The surface this binder covers is a stretch of strand and loop carrying isoleucine, methionine and valine, flanked by aromatic side chains and a few charges. It belongs to an SgcJ/EcaC family oxidoreductase from Actinomycetes, possibly one domain of the full protein. All the structures and binding effects we discuss are computed, and none is measured.

Here is the target: MDSSTERAEREVRLAVARLMSAADRLDLEEFVAMFHADADFHNPIGMVSRGRDEIRSLHEKLYSPTPPPGFPTFTDAASTGGVQAVRVLRQDVAIVDWHWTQTGARADEKEWPPREGTNTTVWTRDEGGEWRVAAWRDKDFPPGFDRPPGH

And here is the starting design, a minibinder of 71 residues: MPEPYRLSKKQRRALLANIDQFEEGYRPAIREIVAASEAGRSDSLSEPLQYYAAMLRRWAAIFFVSPDDPD

A model of the two together, with the target as the first chain:
């Protein structure tokens, strides 16, 4: 295996881990910093955010410690996920796919059903050596999506 | 209790007010869901549209809060 490819994969896997940690901790500014300034972000319901300011605005409400009545809160939510694939296209370009699950999200004192889905991201490394998301594509599975039986 | 895919008047208004934030291909589905809900016909939506309406209902609350809103 090309040593530059191995280095890129290791670096981008660490960047993914940092992004997932920021999301788990609801750290808005750390989460937003993992995106390029002009990142293209599509959420599971088809909303489009372009650049950090729009990504921040979308997530301010979701990451709030004091949401208004009826607003979703993830304070008690548990998210798990696993990287499913890393494809290094160039020393400074990678595609990362992961599967995620979330339980415990709430609104109006009601717990949402468990959610799961996939996320495809394009990562690029800037001249300073930092890997950031250039494109984000998140998709929820429909209700009733089951894993194969047996494990 | 209302079906999970029925939208309130506030939710319908919020979706239409923010429809330009959605990818263009989603907008006809959103309009159909809103129109069906307004007419009391949400049960007549196809199963995929009922599913999407339930997602929109769950997430529509994100449109009710602005940093500039009065208390």
């Amino acid at each position: 295996m090309d040593s530059s490819t191995e280095r890129a994969e290791r670096e981008v896997r660490l960047a993914v881990a940092r992004l997932m940690s920021a999301a788990d901790r609801l750290d808005l500014e750390e989460f937003v910093a993992m995106f390029h300034a002009d990142a293209d972000f599509h959420n599971p319901i088809g909303m489009v955010s372009r650049g950090r300011d729009e990504i921040r605005s979308l997530h301010e409400k979701l990451y709030s410690p004091t949401p208004p009545p009826g607003f979703p809160t993830f304070t008690d939510a548990a998210s798990t996920g696993g990287v499913q694939a890393v494809r290094v296209l160039r020393q400074d370009v990678a595609i990362v796919d992961w599967h995620w699950t979330q339980t415990g999200a709430r609104a109006d004192e009601k717990e949402w059903p468990p959610r799961e889905g996939t996320n495809t991201t394009v990562w690029t490394r800037d001249e300073g050596g930092e890997w950031r998301v250039a494109a984000w594509r998140d998709k929820d599975f429909p209700p009733g999506f089951d894993r194969p039986p047996g494990h | 209790m209302p079906e999970p895919y029925r939208l309130s008047k506030k939710q319908r208004r919020a979706l239409l007010a923010n429809i330009d934030q959605f990818e263009e291909g989603y907008r006809p589905a959103i309009r159909e869901i809103v129109a069906a809900s307004e007419a009391g016909r949400s049960d007549s939506l196809s199963e995929p549209l009922q599913y999407y309406a339930a997602m929109l209902r769950r997430w529509a609350a994100i449109f009710f809060v602005s940093p500039d809103d009065p208390d």

Binder residues 21 to 23 run along the target's G46 to V48, with Y26 close by. The binder's third helix presents Y51, Y52, M55, R58, W59, I62 and F63 to a surface that includes the target's I45, L62, F71 and W112. Each candidate introduces mutations into the best design so far, the template, and is compared with it.

## Candidate 1: V65I

V65I makes no appreciable difference to the calculation. This binder loop residue hydrogen bonds to the target's K61 through its backbone, which isoleucine does just as valine did. We keep the starting template.

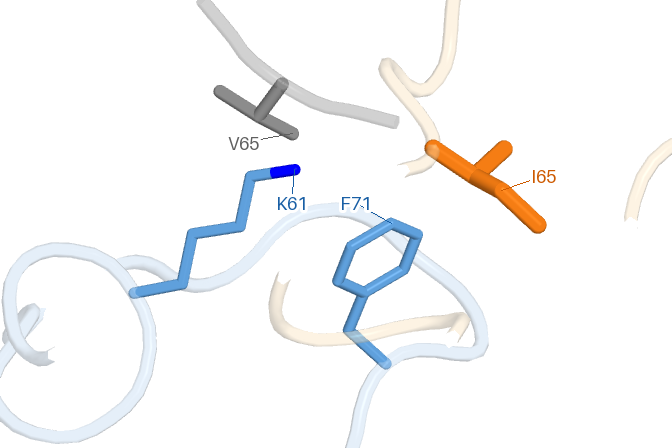
V65I near the target's K61 and F71, with the old binder laid onto the new pose; in close-ups the old side chain is gray, the new one orange and target residues blue. Here and below, any dashes link polar atoms that lie close in one sampled model; the text goes by what most predictions agree on, which may be fewer bonds.

## Candidate 2: F22S

F22S is strongly disfavored by the calculation. The phenylalanine, in a binder loop, lies against the target's I45, G46 and M47, whereas serine only grazes this stretch. Farther away, binder Y51 and V65 lose hydrogen bonds and W59 leaves the target's W112. The ring probably provides nonpolar cover that helps seat the whole binder.

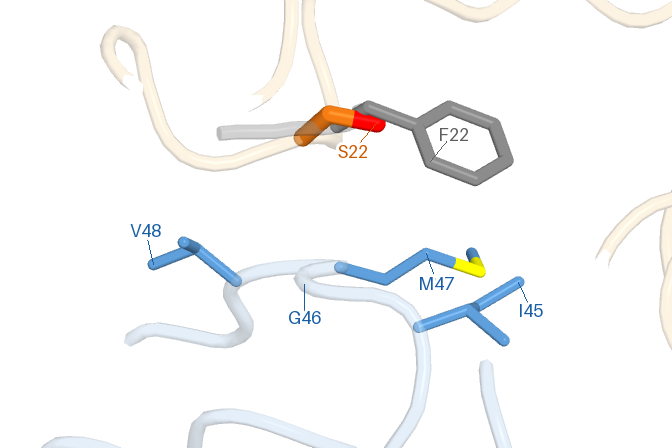
F22S beside the target's I45, G46, M47 and V48.

## Candidate 3: F22Y

With F22Y, the modelled interface holds about level. Tyrosine covers the same target residues as phenylalanine, consistent with the ring being what matters. Binder Y26 gains a hydrogen bond to the target's K139 and binder L56 reaches I45, while V65 loses its bond. The template stays.

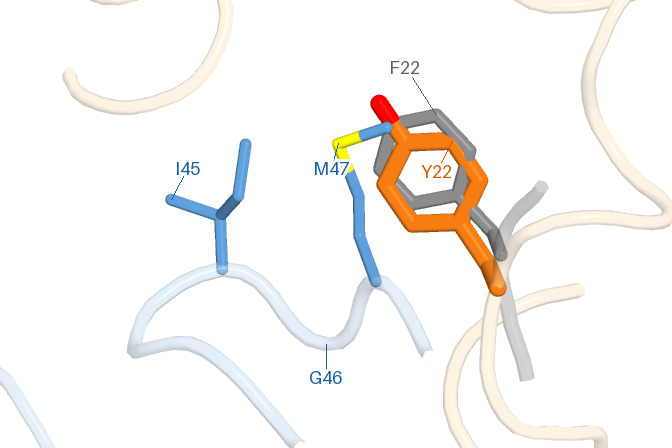
F22Y with the target's I45, G46 and M47.

## Candidate 4: E23L + A61G

The modelled interface deteriorates sharply with E23L + A61G, and the binder cannot be placed reliably. In the template, loop residue E23 hydrogen bonds to the target's H42, rests against H42 and V48, and pairs its backbone with G46. Leucine cannot make that side-chain bond. Binder A61 hardly meets the target, but glycine could loosen its helix, so either mutation may contribute.

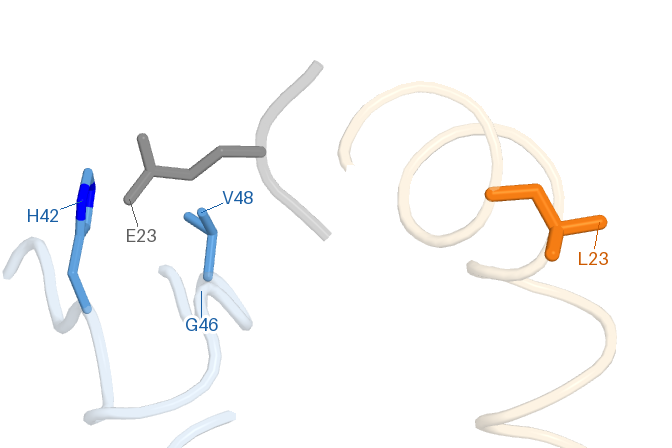
E23L laid onto the earlier design's pose, near the target's H42, G46 and V48.

## Candidate 5: M55A + A61V

M55A + A61V comes out roughly even with the template and is not adopted. In the third helix, alanine gives up most of methionine's contact with the target's P44, I45 and D140, and valine at 61 remains peripheral. Binder Y51 and V65 also lose hydrogen bonds. The contacts do not explain why these losses cost so little.

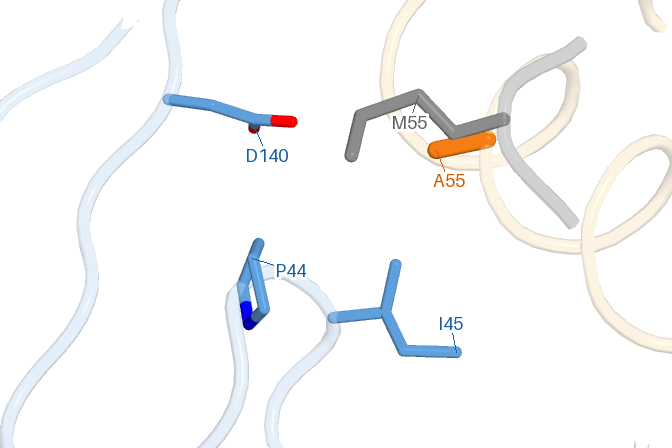
M55A with the target's P44, I45 and D140.

## Candidate 6: Y51V + F63Q

The calculation disfavors Y51V + F63Q. Binder Y51 spans the target's F141, P142 and P143 and hydrogen bonds to the F141 backbone; valine retains only P142. Farther along the helix, glutamine still meets the target's M47 and adds L58, but brings a polar amide to nonpolar neighbors. The pose shifts, and we cannot say which lost ring matters more.

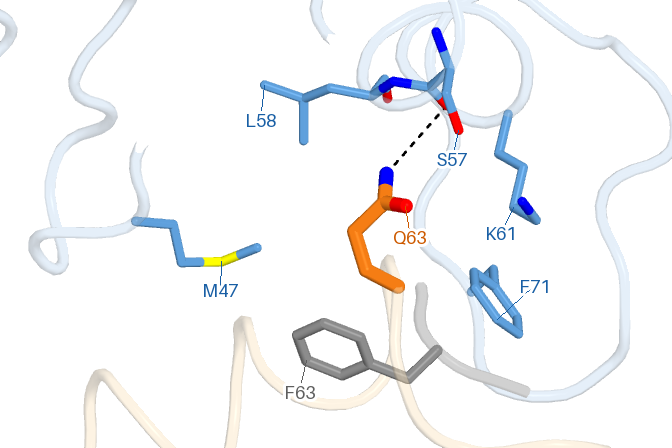
F63Q among the target's M47, S57, L58, K61 and F71.

## Candidate 7: E23M + V65E

E23M + V65E is heavily disfavored, leaving no dependable binding pose. Methionine has the reach of glutamate but no carboxylate to offer the target's H42. Binder position 65, which has been contributing through its backbone, acquires a charge. Suspicion falls on position 23, common to both unplaced candidates so far, though it has not changed alone.

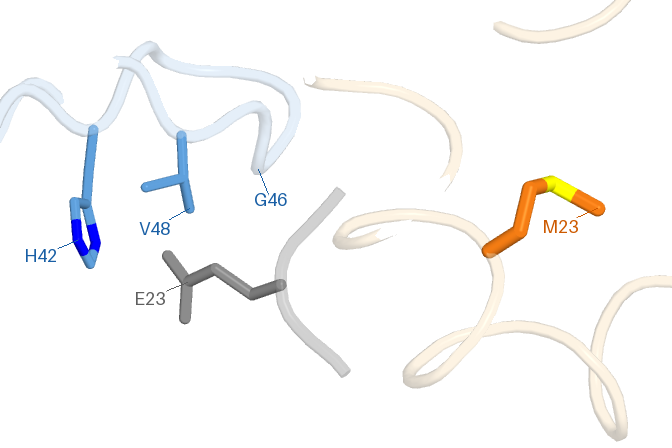
E23M laid onto the earlier design's pose, near the target's H42, G46 and V48.

## Candidate 8: Y26R

Y26R improves the modelled interface. Tyrosine, in the binder's second helix, rests on the target's I45 and G46. Arginine keeps G46 and forms a salt bridge with the target's D140, a plausible source of the gain. Binder E23 also settles against G46, while V65 loses its bond to K61. This becomes the template.

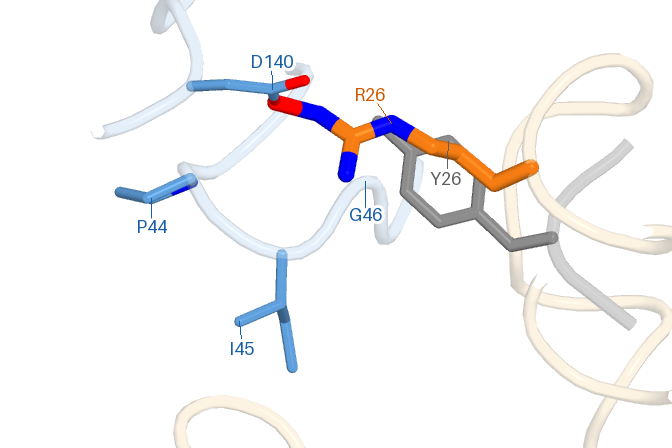
Y26R with the target's P44, I45, G46 and D140.

## Candidate 9: Q21L + R26Y

With Q21L + R26Y, the modelled interface deteriorates. Leucine, in the binder's first helix, keeps the backbone pairing with the target's V48 and adds contact with M47. Restoring tyrosine removes the salt bridge to D140. That reversal probably accounts for the setback, although leucine's own effect is unknown. R26 stays.

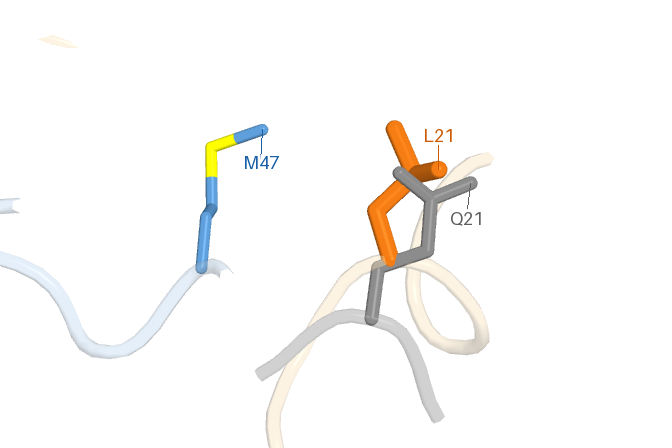
Q21L beside the target's M47.

## Candidate 10: R26N + I62P

R26N + I62P is favored by the calculation. Asparagine gives up the salt bridge and only brushes the target's I45 and G46. Proline, late in the third helix, keeps isoleucine's contacts with the target's F71 and P72 but leaves its L62.

Both sites lose contact, so the explanation may lie in the accompanying shift of pose. Binder Y51 now hydrogen bonds to D140, and W59 reaches the target's P72 and A105, while binder F22 and F63 come off I45. Neither mutation can take the credit alone, and both enter the template.

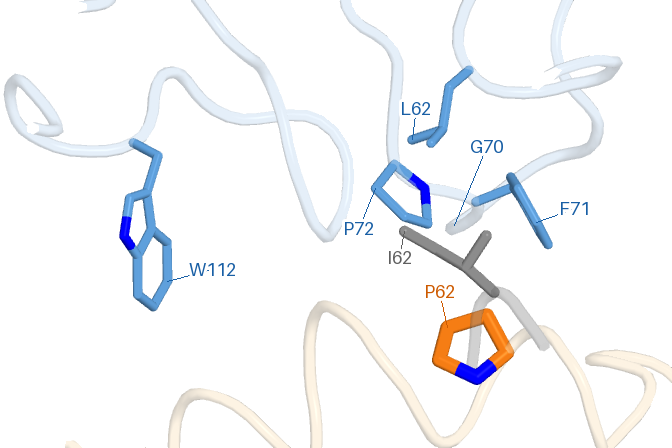
I62P with the target's L62, G70, F71, P72 and W112.

## Candidate 11: E47I + L56F

The calculation comes down strongly against E47I + L56F. Neither of these third-helix residues had a lasting contact with the target. Now isoleucine meets the target's F145 and phenylalanine its I45, but binder Y51 loses its bond to D140 and W59 leaves A105 and A107. The new nonpolar contacts seem to come at the expense of more useful ones.

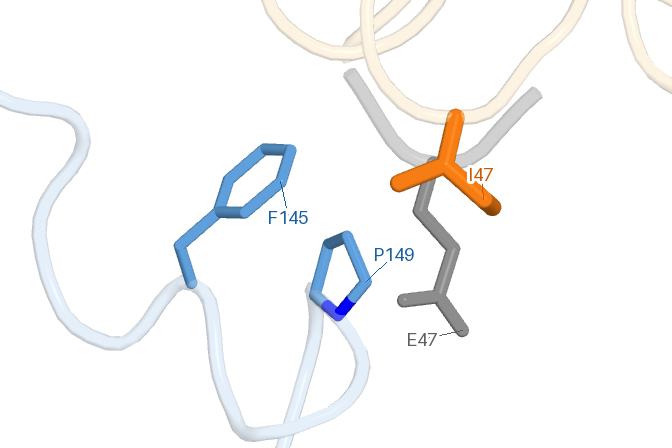
E47I near the target's F145 and P149.

## Candidate 12: E23Q + P48Y

E23Q + P48Y brings a steep deterioration, with no trustworthy pose. In this template, binder E23 has a salt bridge to the target's K139 as well as its bond to H42. Glutamine has nearly the same shape without the charge, which points to the carboxylate. However, replacing binder P48, which has no persistent target contact, could also disturb the third helix.

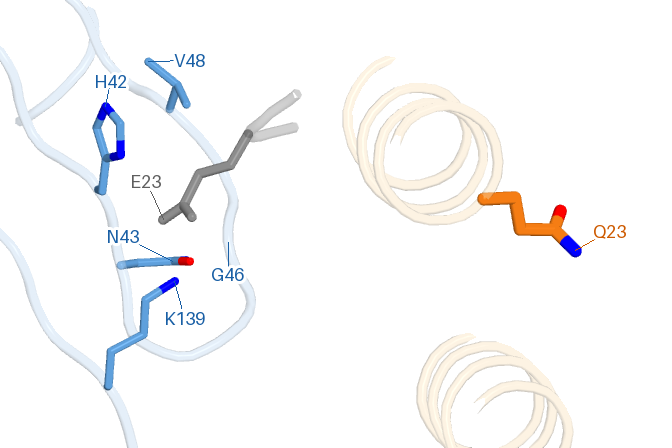
E23Q laid onto the earlier design's pose, near the target's H42, N43, G46, V48 and K139.

## Candidate 13: Q21F + P62W

Q21F + P62W is disfavored by a wide margin. Binder position 21 keeps its backbone pairing with V48. Tryptophan meets the target's L62 and P72 but leaves F71, and the pose shifts. Binder F22 and M55 gain contacts, while Y51 loses its bond to D140 and W59 leaves A105 and A107. Bulk at 62 may be displacing the helix, though the pair prevents a firm assignment.

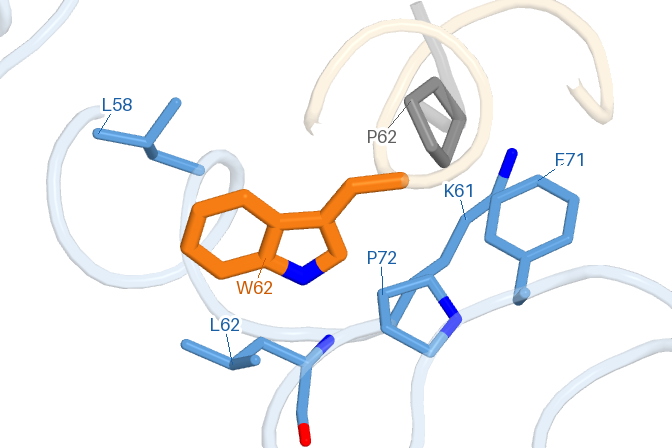
P62W with the target's L58, K61, L62, F71 and P72, the old binder laid onto the new pose.

## Candidate 14: E23D + A54T

The calculation is essentially indifferent to E23D + A54T. Aspartate keeps the hydrogen bond to the target's H42 and the backbone pairing with G46, but loses the K139 salt bridge. Threonine, in the third helix, rests on the target's W112, which alanine only skimmed. Unless that masks a loss, an acid bonded to H42 appears sufficient at 23. The template is unchanged.

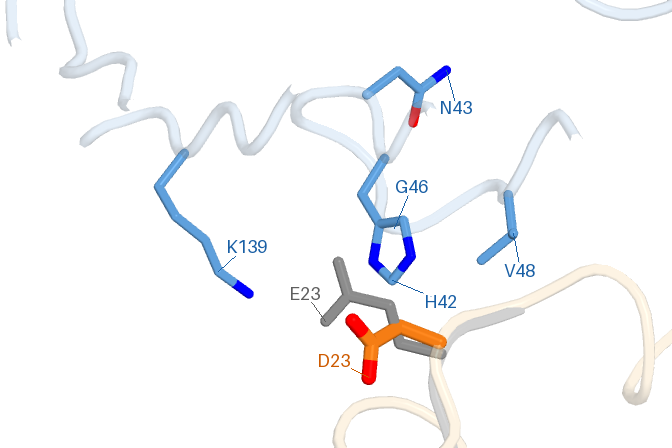
E23D with the target's H42, N43, G46, V48 and K139.

## Candidate 15: F63I + P67V

F63I + P67V makes the modelled interface deteriorate. Binder F63 now lies among the target's M47, L58, L62 and F71. Isoleucine loses L62, though it adds a backbone hydrogen bond to K61, and binder W59 and P62 shed contacts too. Loop position 67 is marginal before and after, so poorer filling at 63 is the likelier cause.

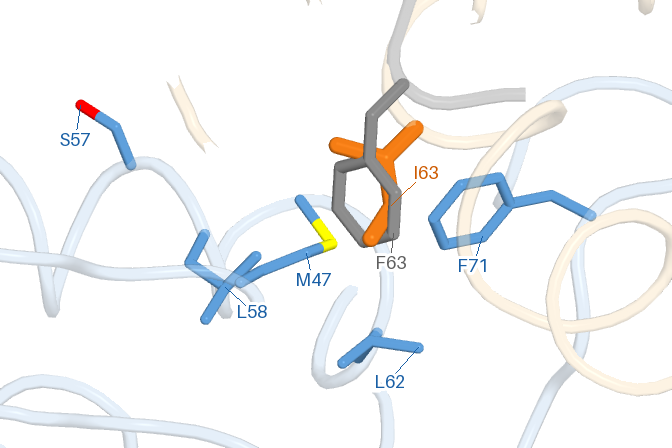
F63I among the target's M47, S57, L58, L62 and F71.

## Candidate 16: Q21K + A54E

The modelled interface improves with Q21K + A54E. Lysine simply preserves the backbone pairing with the target's V48, while glutamate lies against the target's W112. Around it, binder Y51 gains W112, R58 hydrogen bonds to the backbone of K110, and W59 meets R106. A closer fit to this target loop may explain the gain, but the mutations are not tested separately. Both are carried forward.

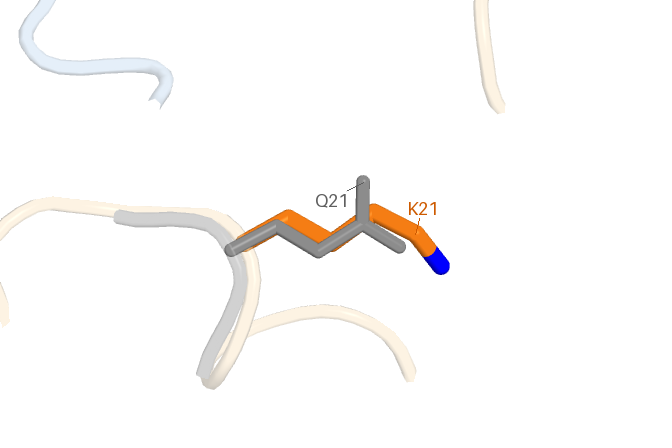
Q21K, with no target residue close enough to be drawn.

## Candidate 17: F22Y

On this template, F22Y is disfavored. Either ring rests on the target's M47, yet binder N26 loses the hydrogen bond it now makes to the I45 backbone, Y51 leaves W112, and R58 loses its bond to K110. The same mutation was neutral earlier, so perhaps the present pose accommodates the hydroxyl less easily. The local contacts do not show why.

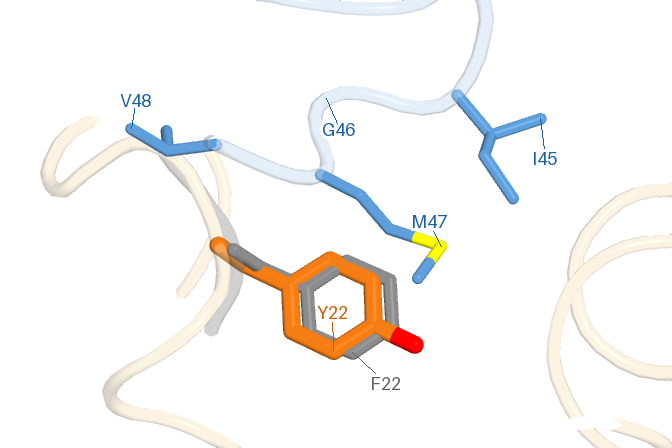
F22Y beside the target's I45, G46, M47 and V48.

## Candidate 18: F63D

The calculation disfavors F63D. Phenylalanine nestles against the target's M47, L58 and F71, which the short, charged aspartate scarcely reaches. Binder Y51, E54 and M55 all leave W112, despite some new contacts elsewhere. This single mutation supports what the paired ones suggest: the patch suits a large nonpolar ring.

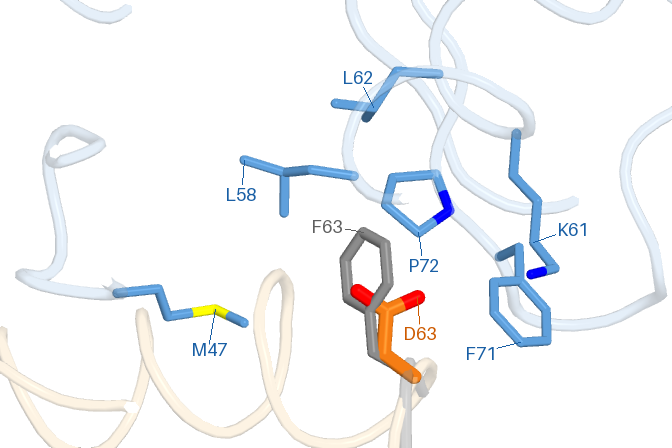
F63D among the target's M47, L58, K61, L62, F71 and P72.

## What this target wants

The best design is candidate 16, which differs from the start by Q21K + Y26N + A54E + I62P. The calculation favors it strongly over the starting design and predicts its interface with confidence.

Its sequence is: MPEPYRLSKKQRRALLANIDKFEEGNRPAIREIVAASEAGRSDSLSEPLQYYAEMLRRWAAPFFVSPDDPD

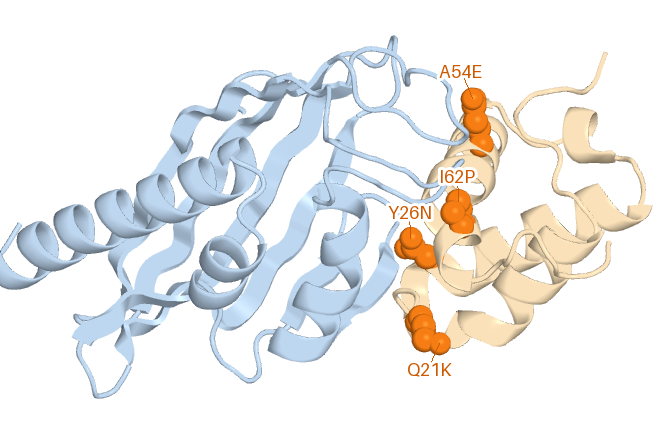
The whole final complex, with the target pale blue, the binder pale orange and side chains that differ from the start as orange spheres.

Along the target's strand, the predictions favor backbone pairing from binder positions 21 and 23, phenylalanine at 22 against M47, and an acid at 23 bonded to H42. At 26 they favor arginine over tyrosine, reaching D140, or asparagine when accompanied by proline at 62.

In the third helix, the favored arrangement has Y51 bonded to the target's D140, Y52 to the I45 backbone, and F63 against M47, L58 and F71. Binder W59 spans the surface from I45 to W112, E54 and R58 also rest on W112, and R57 forms a salt bridge with D108. Y52, R57, R58 and W59 are never mutated, so their importance is inferred from contacts alone.

The predictions argue against shrinking the rings at 22 or 63 and, with less certainty because the mutations come in pairs, against removing the acid at 23, shrinking Y51 or putting tryptophan at 62. They also caution against nonpolar additions that pull Y51 and W59 away from their partners on the target.